Side-chain changes in a nanobody directed at a PqqD family protein

The target is a PqqD family protein from Bacillaceae: MKKKIYILKKDIFFDKNPEGIFILSPKGETLILDDEVAMVIWKEFNENSHLTNENLVGKLLIDFNLDVTFKERVENDVTRFFAELLNHGLIEEREYELHESIH

The starting binder is a nanobody of 123 residues: EVQLVESGGGLVQAGGSLRLFCAASGFTVSTYVMAWLRQAPGKRREWVATILRSGGTLYADSVKDRFTISRDNAKNTVSLQMNSLKPEDTAIYFCARMDNRIVIPNEESFTYWGQGTQVTVSS

Predicted complex (target, then binder):
Amino acid sequence: MKKKIYILKKDIFFDKNPEGIFILSPKGETLILDDEVAMVIWKEFNENSHLTNENLVGKLLIDFNLDVTFKERVENDVTRFFAELLNHGLIEEREYELHESIH
Amino acid sequence: EVQLVESGGGLVQAGGSLRLFCAASGFTVSTYVMAWLRQAPGKRREWVATILRSGGTLYADSVKDRFTISRDNAKNTVSLQMNSLKPEDTAIYFCARMDNRIVIPNEESFTYWGQGTQVTVSS
Repeated sequence: MKKKIYILKKDIFFDKNPEGIFILSPKGETLILDDEVAMVIWKEFNENSHLTNENLVGKLLIDFNLDVTFKERVENDVTRFFAELLNHGLIEEREYELHESIH
Repeated sequence: EVQLVESGGGLVQAGGSLRLFCAASGFTVSTYVMAWLRQAPGKRREWVATILRSGGTLYADSVKDRFTISRDNAKNTVSLQMNSLKPEDTAIYFCARMDNRIVIPNEESFTYWGQGTQVTVSS
């Protein structure tokens, strides 16, 4: 079975300040993350070799003290934000073949 | 229903000042990135100023140090104080809401924006 992973593009320059995270995109545009959820996700991309939608959703439920009834909303939010990150060339999507012996 | 209603426009002499207001309904202004845009006759709509969720502000070079964007969360309004006005500031001014999580400071295309308020600066 195939699993999608997301990886931060190399050499993305950014600066964190009180107003948010300022990112220089590969296209030369200044982009700003000023939303708490967006900033948490950006930190996760910088601290891990890759992310999956499932693992990130799980972390967000815990970090924001949300019970399982919020899972679908968080999944939709993550999916939309990943689409924005892909569109701006900030992350890559790859497929990874998951075998029965996981780990 | 999301609505944005601009007001405060008018005719003013060069060097004068004007304050624009944007009344928002259907959402809370502090939970979104809000912007002012303007469109002069025969020109494309251009970005003027942005207020971030954090309260941080960004300005187009042409208005920096003359214009100030602010918001009043109690009244659910956004304002644009315009000082040292010039004839080239003549335009219809629009209030807009940004829906994407990634903020583009000079974004000029929005889903929600008002009908605008006319500002005319005479020489």

The site combines a strand of the target, a neighboring helical surface and acidic loops. The nanobody's CDR2 loop meets target Glu19, Asp34 and Asp35. Its CDR3 loop lies against the strand at target Leu31, Ile32 and Leu33 and reaches the helical residues Val37, Asp77, Phe81, Glu84, Leu85 and His88. Numbering is sequential along each chain and follows no antibody scheme.

Every structure and every effect on binding described here is a computational prediction, not a measurement. Each variant is made from, and compared with, the best binder so far, called the parent.

1. Pro105→Val replaces a CDR3 proline that rests on target Ile32. Against the parent, predicted binding is about equivalent. Valine keeps that contact, with small adjustments nearby, which suggests that the proline ring is not required. The parent is kept.

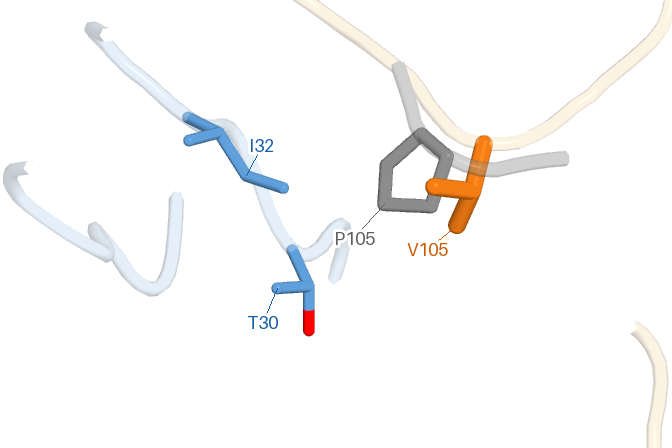
Pro105→Val beside target Thr30 and Ile32, with the old side chain in gray, the new one in orange and target residues in blue. These views use one predicted model apiece and draw its polar contacts as dashes; the discussion ignores those that don't recur across predictions.

2. Arg53→Tyr changes a CDR2 residue that lies against target Asp34 and Asp35, forming a salt bridge and a backbone hydrogen bond with Asp34. When tyrosine is put here, predicted affinity falls sharply. The variant has no reliable bound structure, but a likely cause is the loss of a positive charge facing two carboxylates.

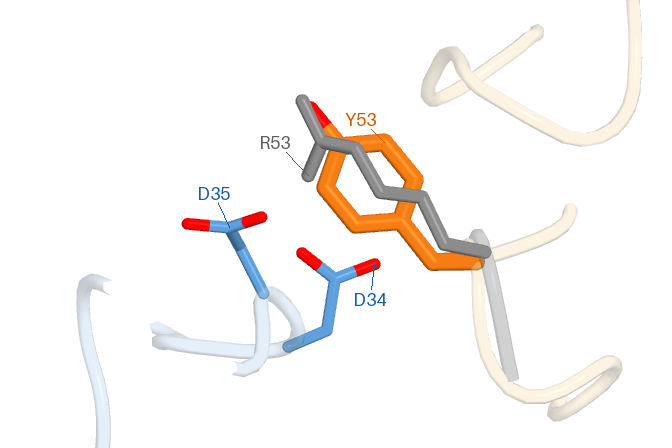
Arg53→Tyr, laid onto the parent's pose, with target Asp34 and Asp35.

3. Val33→Leu/Arg101→Lys alters two loops. Val33, in CDR1, only grazes target Asp34. Arg101, in CDR3, forms salt bridges with target Asp35 and Asp77, touches Val37 and Phe81, and makes a backbone hydrogen bond to Glu84. Carrying both changes, the modelled complex appears far less stable than the parent's, and its geometry is uncertain. Lysine keeps the charge but may not span two carboxylates as a guanidinium group can, although the larger leucine could also be responsible.

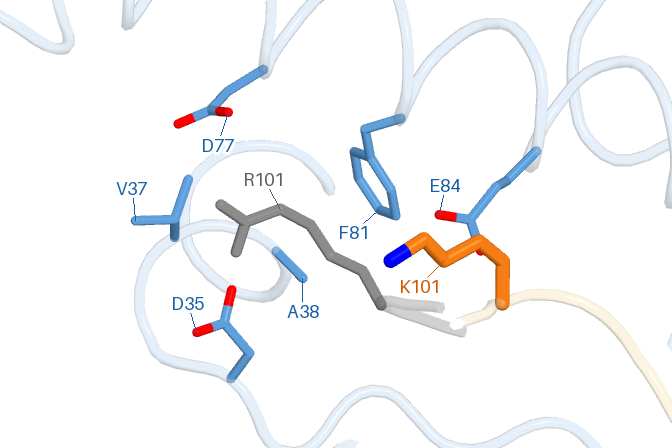
Arg101→Lys, laid onto the parent's pose, near target Asp35, Val37, Asp77 and Phe81.

4. Consider Arg53→His, again at the arginine paired with target Asp34. It is predicted to hurt binding severely, and no dependable arrangement emerges. Histidine is shorter and mostly uncharged at neutral pH, so it probably cannot replace the salt bridge.

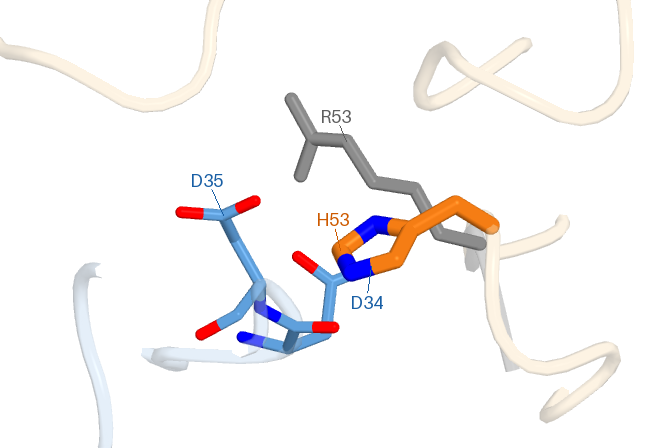
Arg53→His, superimposed on the parent's pose, with target Asp34 and Asp35.

5. Leu52→Asp/Val103→Thr makes two nonpolar residues polar. Leu52 leans on target Asp34, while Val103 contacts target Ile32 and shares a backbone-to-backbone hydrogen bond with it. The prediction is greatly impaired binding, with no trustworthy contacts to inspect. Aspartate may repel Asp34, and threonine may suit Ile32 poorly, but the two effects cannot be separated.

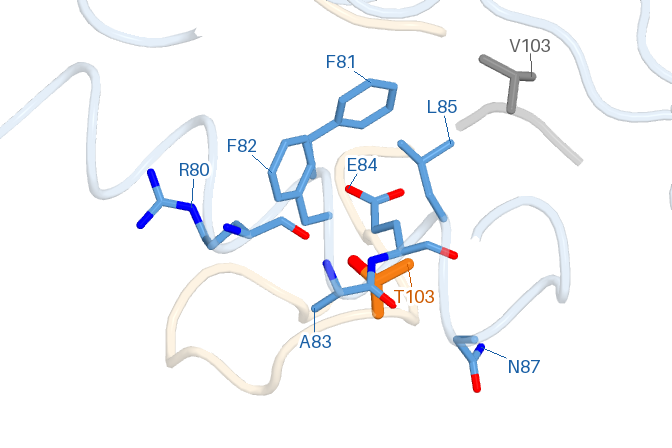
Val103→Thr, laid onto the parent's pose, with target residues including Phe81, Glu84 and Leu85.

6. Ser54→Thr adds a methyl group to a CDR2 residue that touches target Glu19 and hydrogen-bonds to its backbone. With this change, the binder is predicted to hold the target more tightly, and the variant becomes the parent. Threonine keeps both interactions and also reaches target Asp34, while binder Arg101 gains packing against target Asp35 and Ala38. Fuller packing around a preserved hydrogen bond plausibly explains the gain.

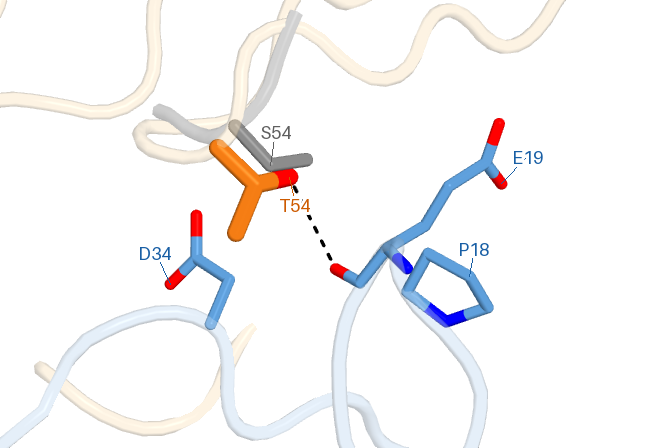
Ser54→Thr with target Pro18, Glu19 and Asp34.

7. Leu52→His replaces a CDR2 leucine that now touches both target Ile32 and Asp34. Relative to the parent, computed binding is far weaker. The binder cannot be placed with confidence; a flat, polar ring may fit badly where an aliphatic side chain meets Ile32.

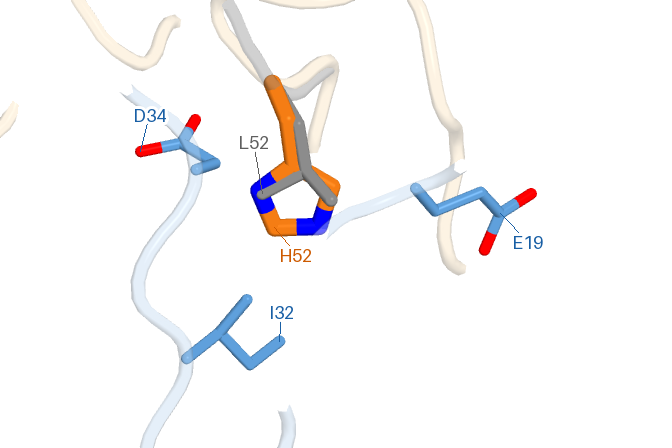
Leu52→His, laid onto the parent's pose, with target Glu19, Ile32 and Asp34.

8. Thr54→Arg/Pro105→Gln changes the threonine beside target Glu19 and Asp34 and the proline on target Ile32. When both enter the binder, predicted affinity rises, and both are carried forward. Arg54 hydrogen-bonds to the backbone of target Pro18 and lies against Glu19 and Met39, whereas Gln105 only brushes Ile32. Binder Gly56 gains a backbone hydrogen bond to target Glu19, and binder Ile104 settles against target Glu29 and Leu31, though binder Arg101 loses its packing on Asp35. The benefit could come from arginine's reach, a CDR3 freed from proline, or both.

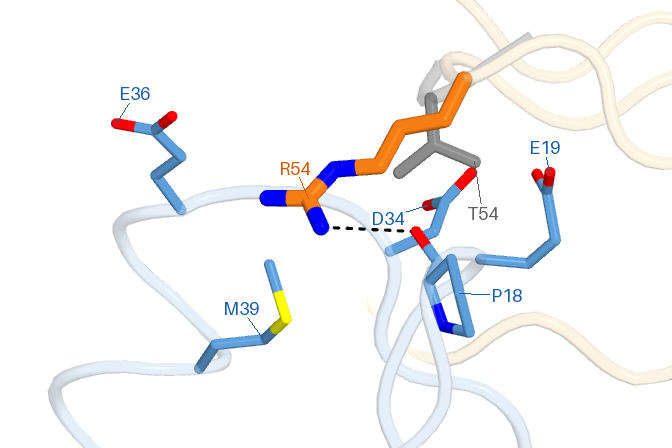
Thr54→Arg with target Pro18, Glu19, Asp34, Glu36 and Met39.

9. Arg101→Tyr replaces the residue that bridges target Asp35 and Asp77 and lies along Val37, Ala38 and Phe81. Carrying tyrosine, the complex is predicted to be much less stable than the parent's. No credible binding geometry results. A ring might supply nonpolar contact, but it cannot form either salt bridge, which is the probable cost.

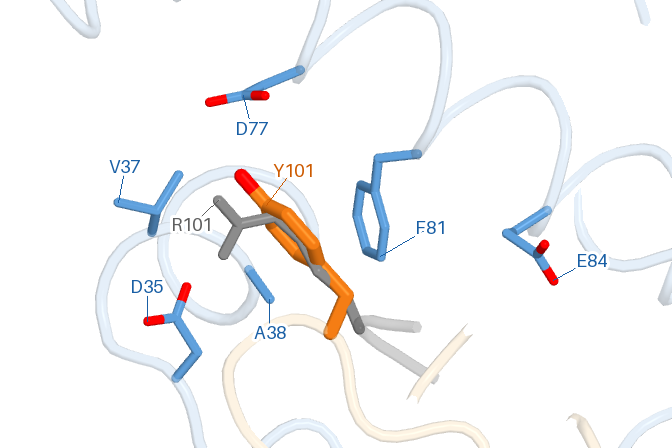
Arg101→Tyr among target Asp35, Val37, Ala38, Asp77, Phe81 and Glu84.

10. Take Asn106→Lys, at a CDR3 position with no steady contact with the target. It is predicted to help binding, and the variant becomes the parent. Lys106 forms a salt bridge with target Glu29. The longer, positive side chain apparently reaches a carboxylate that asparagine leaves unused, at no cost to existing contacts.

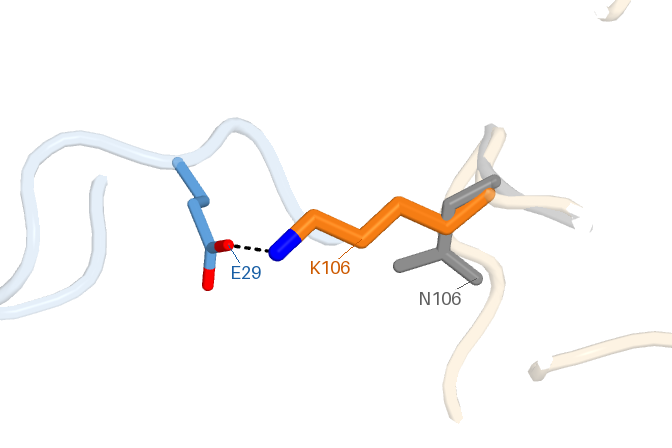
Asn106→Lys with target Glu29.

11. Val103→Leu enlarges the CDR3 residue that rests on target Ile32 and pairs with its backbone. The calculation gives impaired binding. Leucine keeps both interactions, but CDR2 shifts: binder Leu52 leaves Ile32, and binder Arg54 moves its hydrogen bond from the backbone of target Pro18 to that of Asp34. The extra bulk may crowd the place where the two binder loops meet.

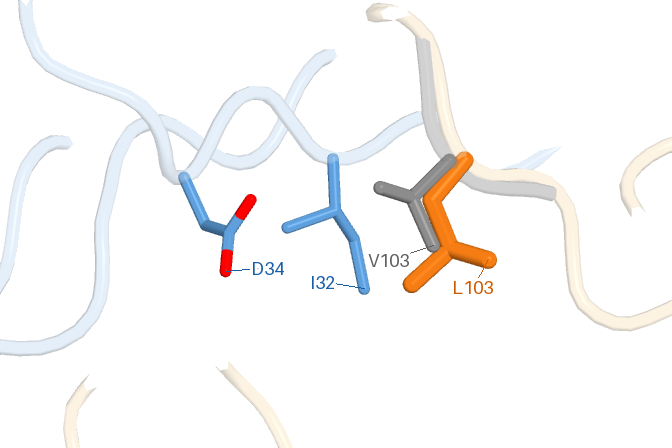
Val103→Leu with target Ile32 and Asp34.

12. Arg53→Tyr/Ile102→Tyr changes the partner of target Asp34 and a CDR3 isoleucine nestled among target Leu31, Leu33, Phe81, Glu84, Leu85 and His88. With both tyrosines in place, expected affinity drops steeply, and the bound structure is unresolved. Tyrosine may be too large for the isoleucine's pocket, but Arg53→Tyr is already very damaging alone in variant 2, so the effect at position 102 remains unknown.

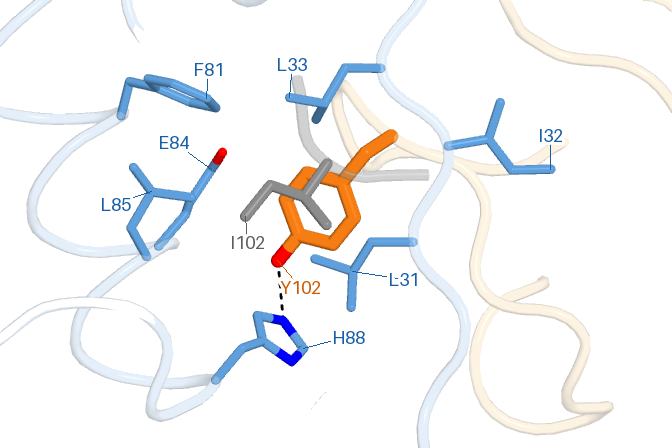
Ile102→Tyr among target Leu31, Leu33, Phe81, Leu85 and His88.

13. Arg54→Thr restores threonine where arginine contacts target Pro18, Glu19 and Met39. With it, the modelled binder appears to bind about as tightly, and the parent keeps Arg54. Threonine hydrogen-bonds to both the backbone and the side chain of target Glu19 and touches Asp34, apparently an even exchange. This hints that Pro105→Gln contributes in variant 8, although Lys106 now makes the background different.

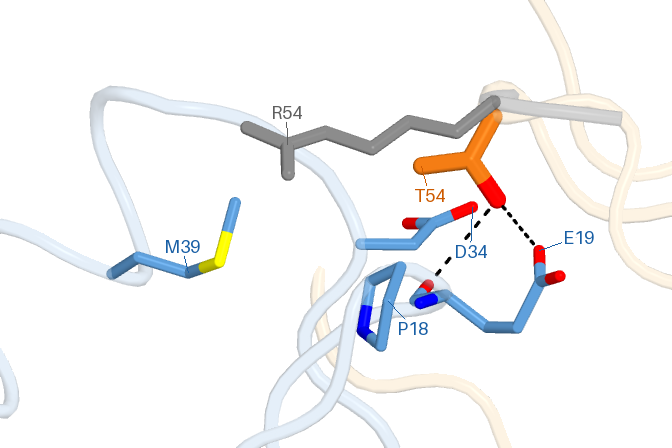
Arg54→Thr with target Pro18, Glu19, Asp34 and Met39.

14. Val33→Arg/Arg54→Val changes the valine at the fringe of target Asp34 and the arginine bonded to the backbone of target Pro18. Carrying the pair, the computed complex appears far less stable than the parent's, and its contacts cannot be assigned. Valine lacks the side-chain hydrogen bond that serine, threonine and arginine all offer at position 54, and arginine at position 33 may crowd nearby loops. Either could account for the loss.

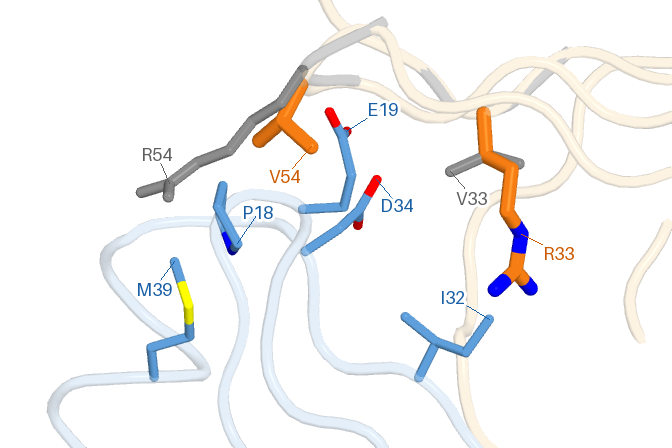
Val33→Arg/Arg54→Val, laid onto the parent's pose, with target Pro18, Glu19, Ile32, Asp34 and Met39.

15. Consider Arg53→Val, which puts a small branched residue in place of the arginine against target Asp34 and Asp35. It is predicted to hurt binding greatly. The backbone hydrogen bond to Asp34 survives, but the salt bridge and the packing on both aspartates disappear. CDR2 also rearranges, with binder Arg54 moving toward Asp34 and binder Gly56 losing its bond to target Glu19. Together with the tyrosine and histidine variants, this points to a need for arginine's charge and reach.

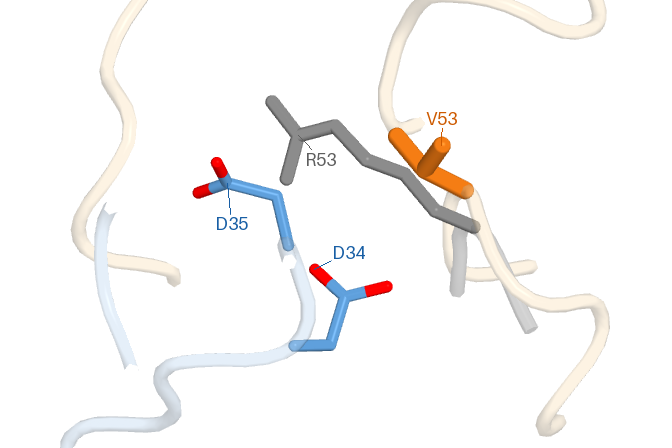
Arg53→Val with target Asp34 and Asp35.

16. Leu52→Ile moves the branch point of the side chain lying on target Ile32 and Asp34. The predicted result is impaired binding. Isoleucine keeps both contacts and adds one with target Glu19, but binder Gly56 loses its backbone hydrogen bond to that glutamate. Branching nearer the backbone may disturb the loop enough to outweigh the added contact.

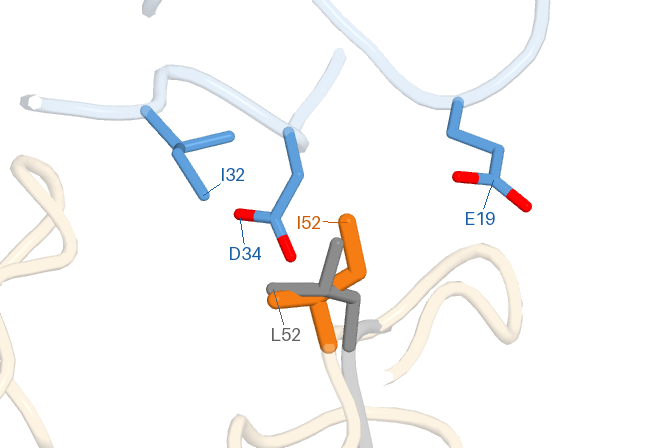
Leu52→Ile with target Glu19, Ile32 and Asp34.

17. Val103→Ala trims the residue paired with target Ile32. With alanine, the binder is expected to bind far less tightly. Both the backbone hydrogen bond and the contact with Ile32 persist, so the contacts do not explain the loss. Alanine may bury less surface or support an extended backbone less well than valine.

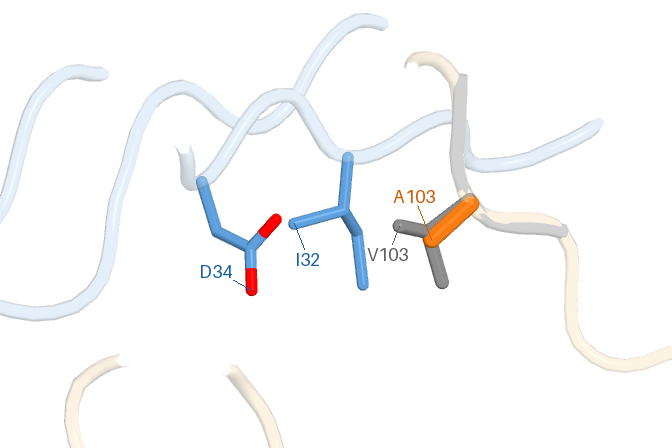
Val103→Ala with target Ile32 and Asp34.

18. Arg101→Tyr/Gln105→Asp replaces the arginine between target Asp35 and Asp77, along with a glutamine that now has no steady target contact. Against the parent, predicted binding is far weaker, and no reliable complex is obtained. Arg101→Tyr alone causes a large loss in variant 9 and probably suffices here, so the aspartate cannot be judged.

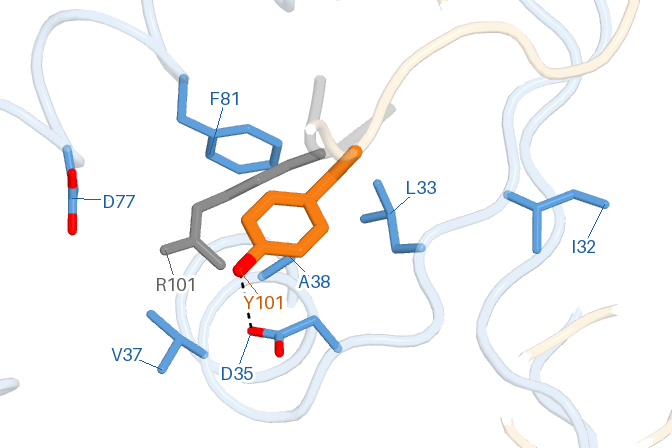
Arg101→Tyr with target residues including Asp35, Val37, Asp77 and Phe81.

The best design overall is variant 10, which carries Ser54→Arg/Pro105→Gln/Asn106→Lys relative to the start. It is predicted to bind far better than the starting nanobody, and its interface is modelled with confidence.

Its sequence is: EVQLVESGGGLVQAGGSLRLFCAASGFTVSTYVMAWLRQAPGKRREWVATILRRGGTLYADSVKDRFTISRDNAKNTVSLQMNSLKPEDTAIYFCARMDNRIVIQKEESFTYWGQGTQVTVSS

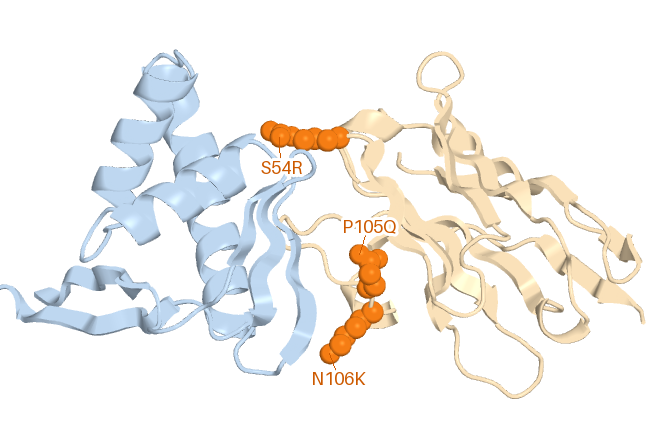
The whole final complex, with the target in pale blue, the binder in pale orange and the side chains that differ from the start as orange spheres.

The predictions favor a binder that meets this target's carboxylates with long, positive side chains: Arg53 at target Asp34, Arg101 between target Asp35 and Asp77, and Lys106 at target Glu29. Every uncharged replacement tried for either arginine brings a large predicted loss. Placement seems to matter more than net charge, since threonine and arginine serve about equally at binder position 54, where each donates a hydrogen bond to the backbone of the target's Pro18–Glu19 loop.

Around target Ile32, the predictions favor aliphatic side chains of a particular shape. Binder position 52 prefers leucine to isoleucine or histidine, and position 103, which pairs with the target's strand, prefers valine to leucine or alanine. Binder Ile102 fills the largely nonpolar pocket between strand and helix, with Ile104 alongside, although neither is varied alone. Position 105 is more permissive, accommodating proline, valine or glutamine. The changes to avoid are those that remove the salt bridges at positions 53 and 101 or alter the size and branching at 52 and 103, however conservative they look in sequence.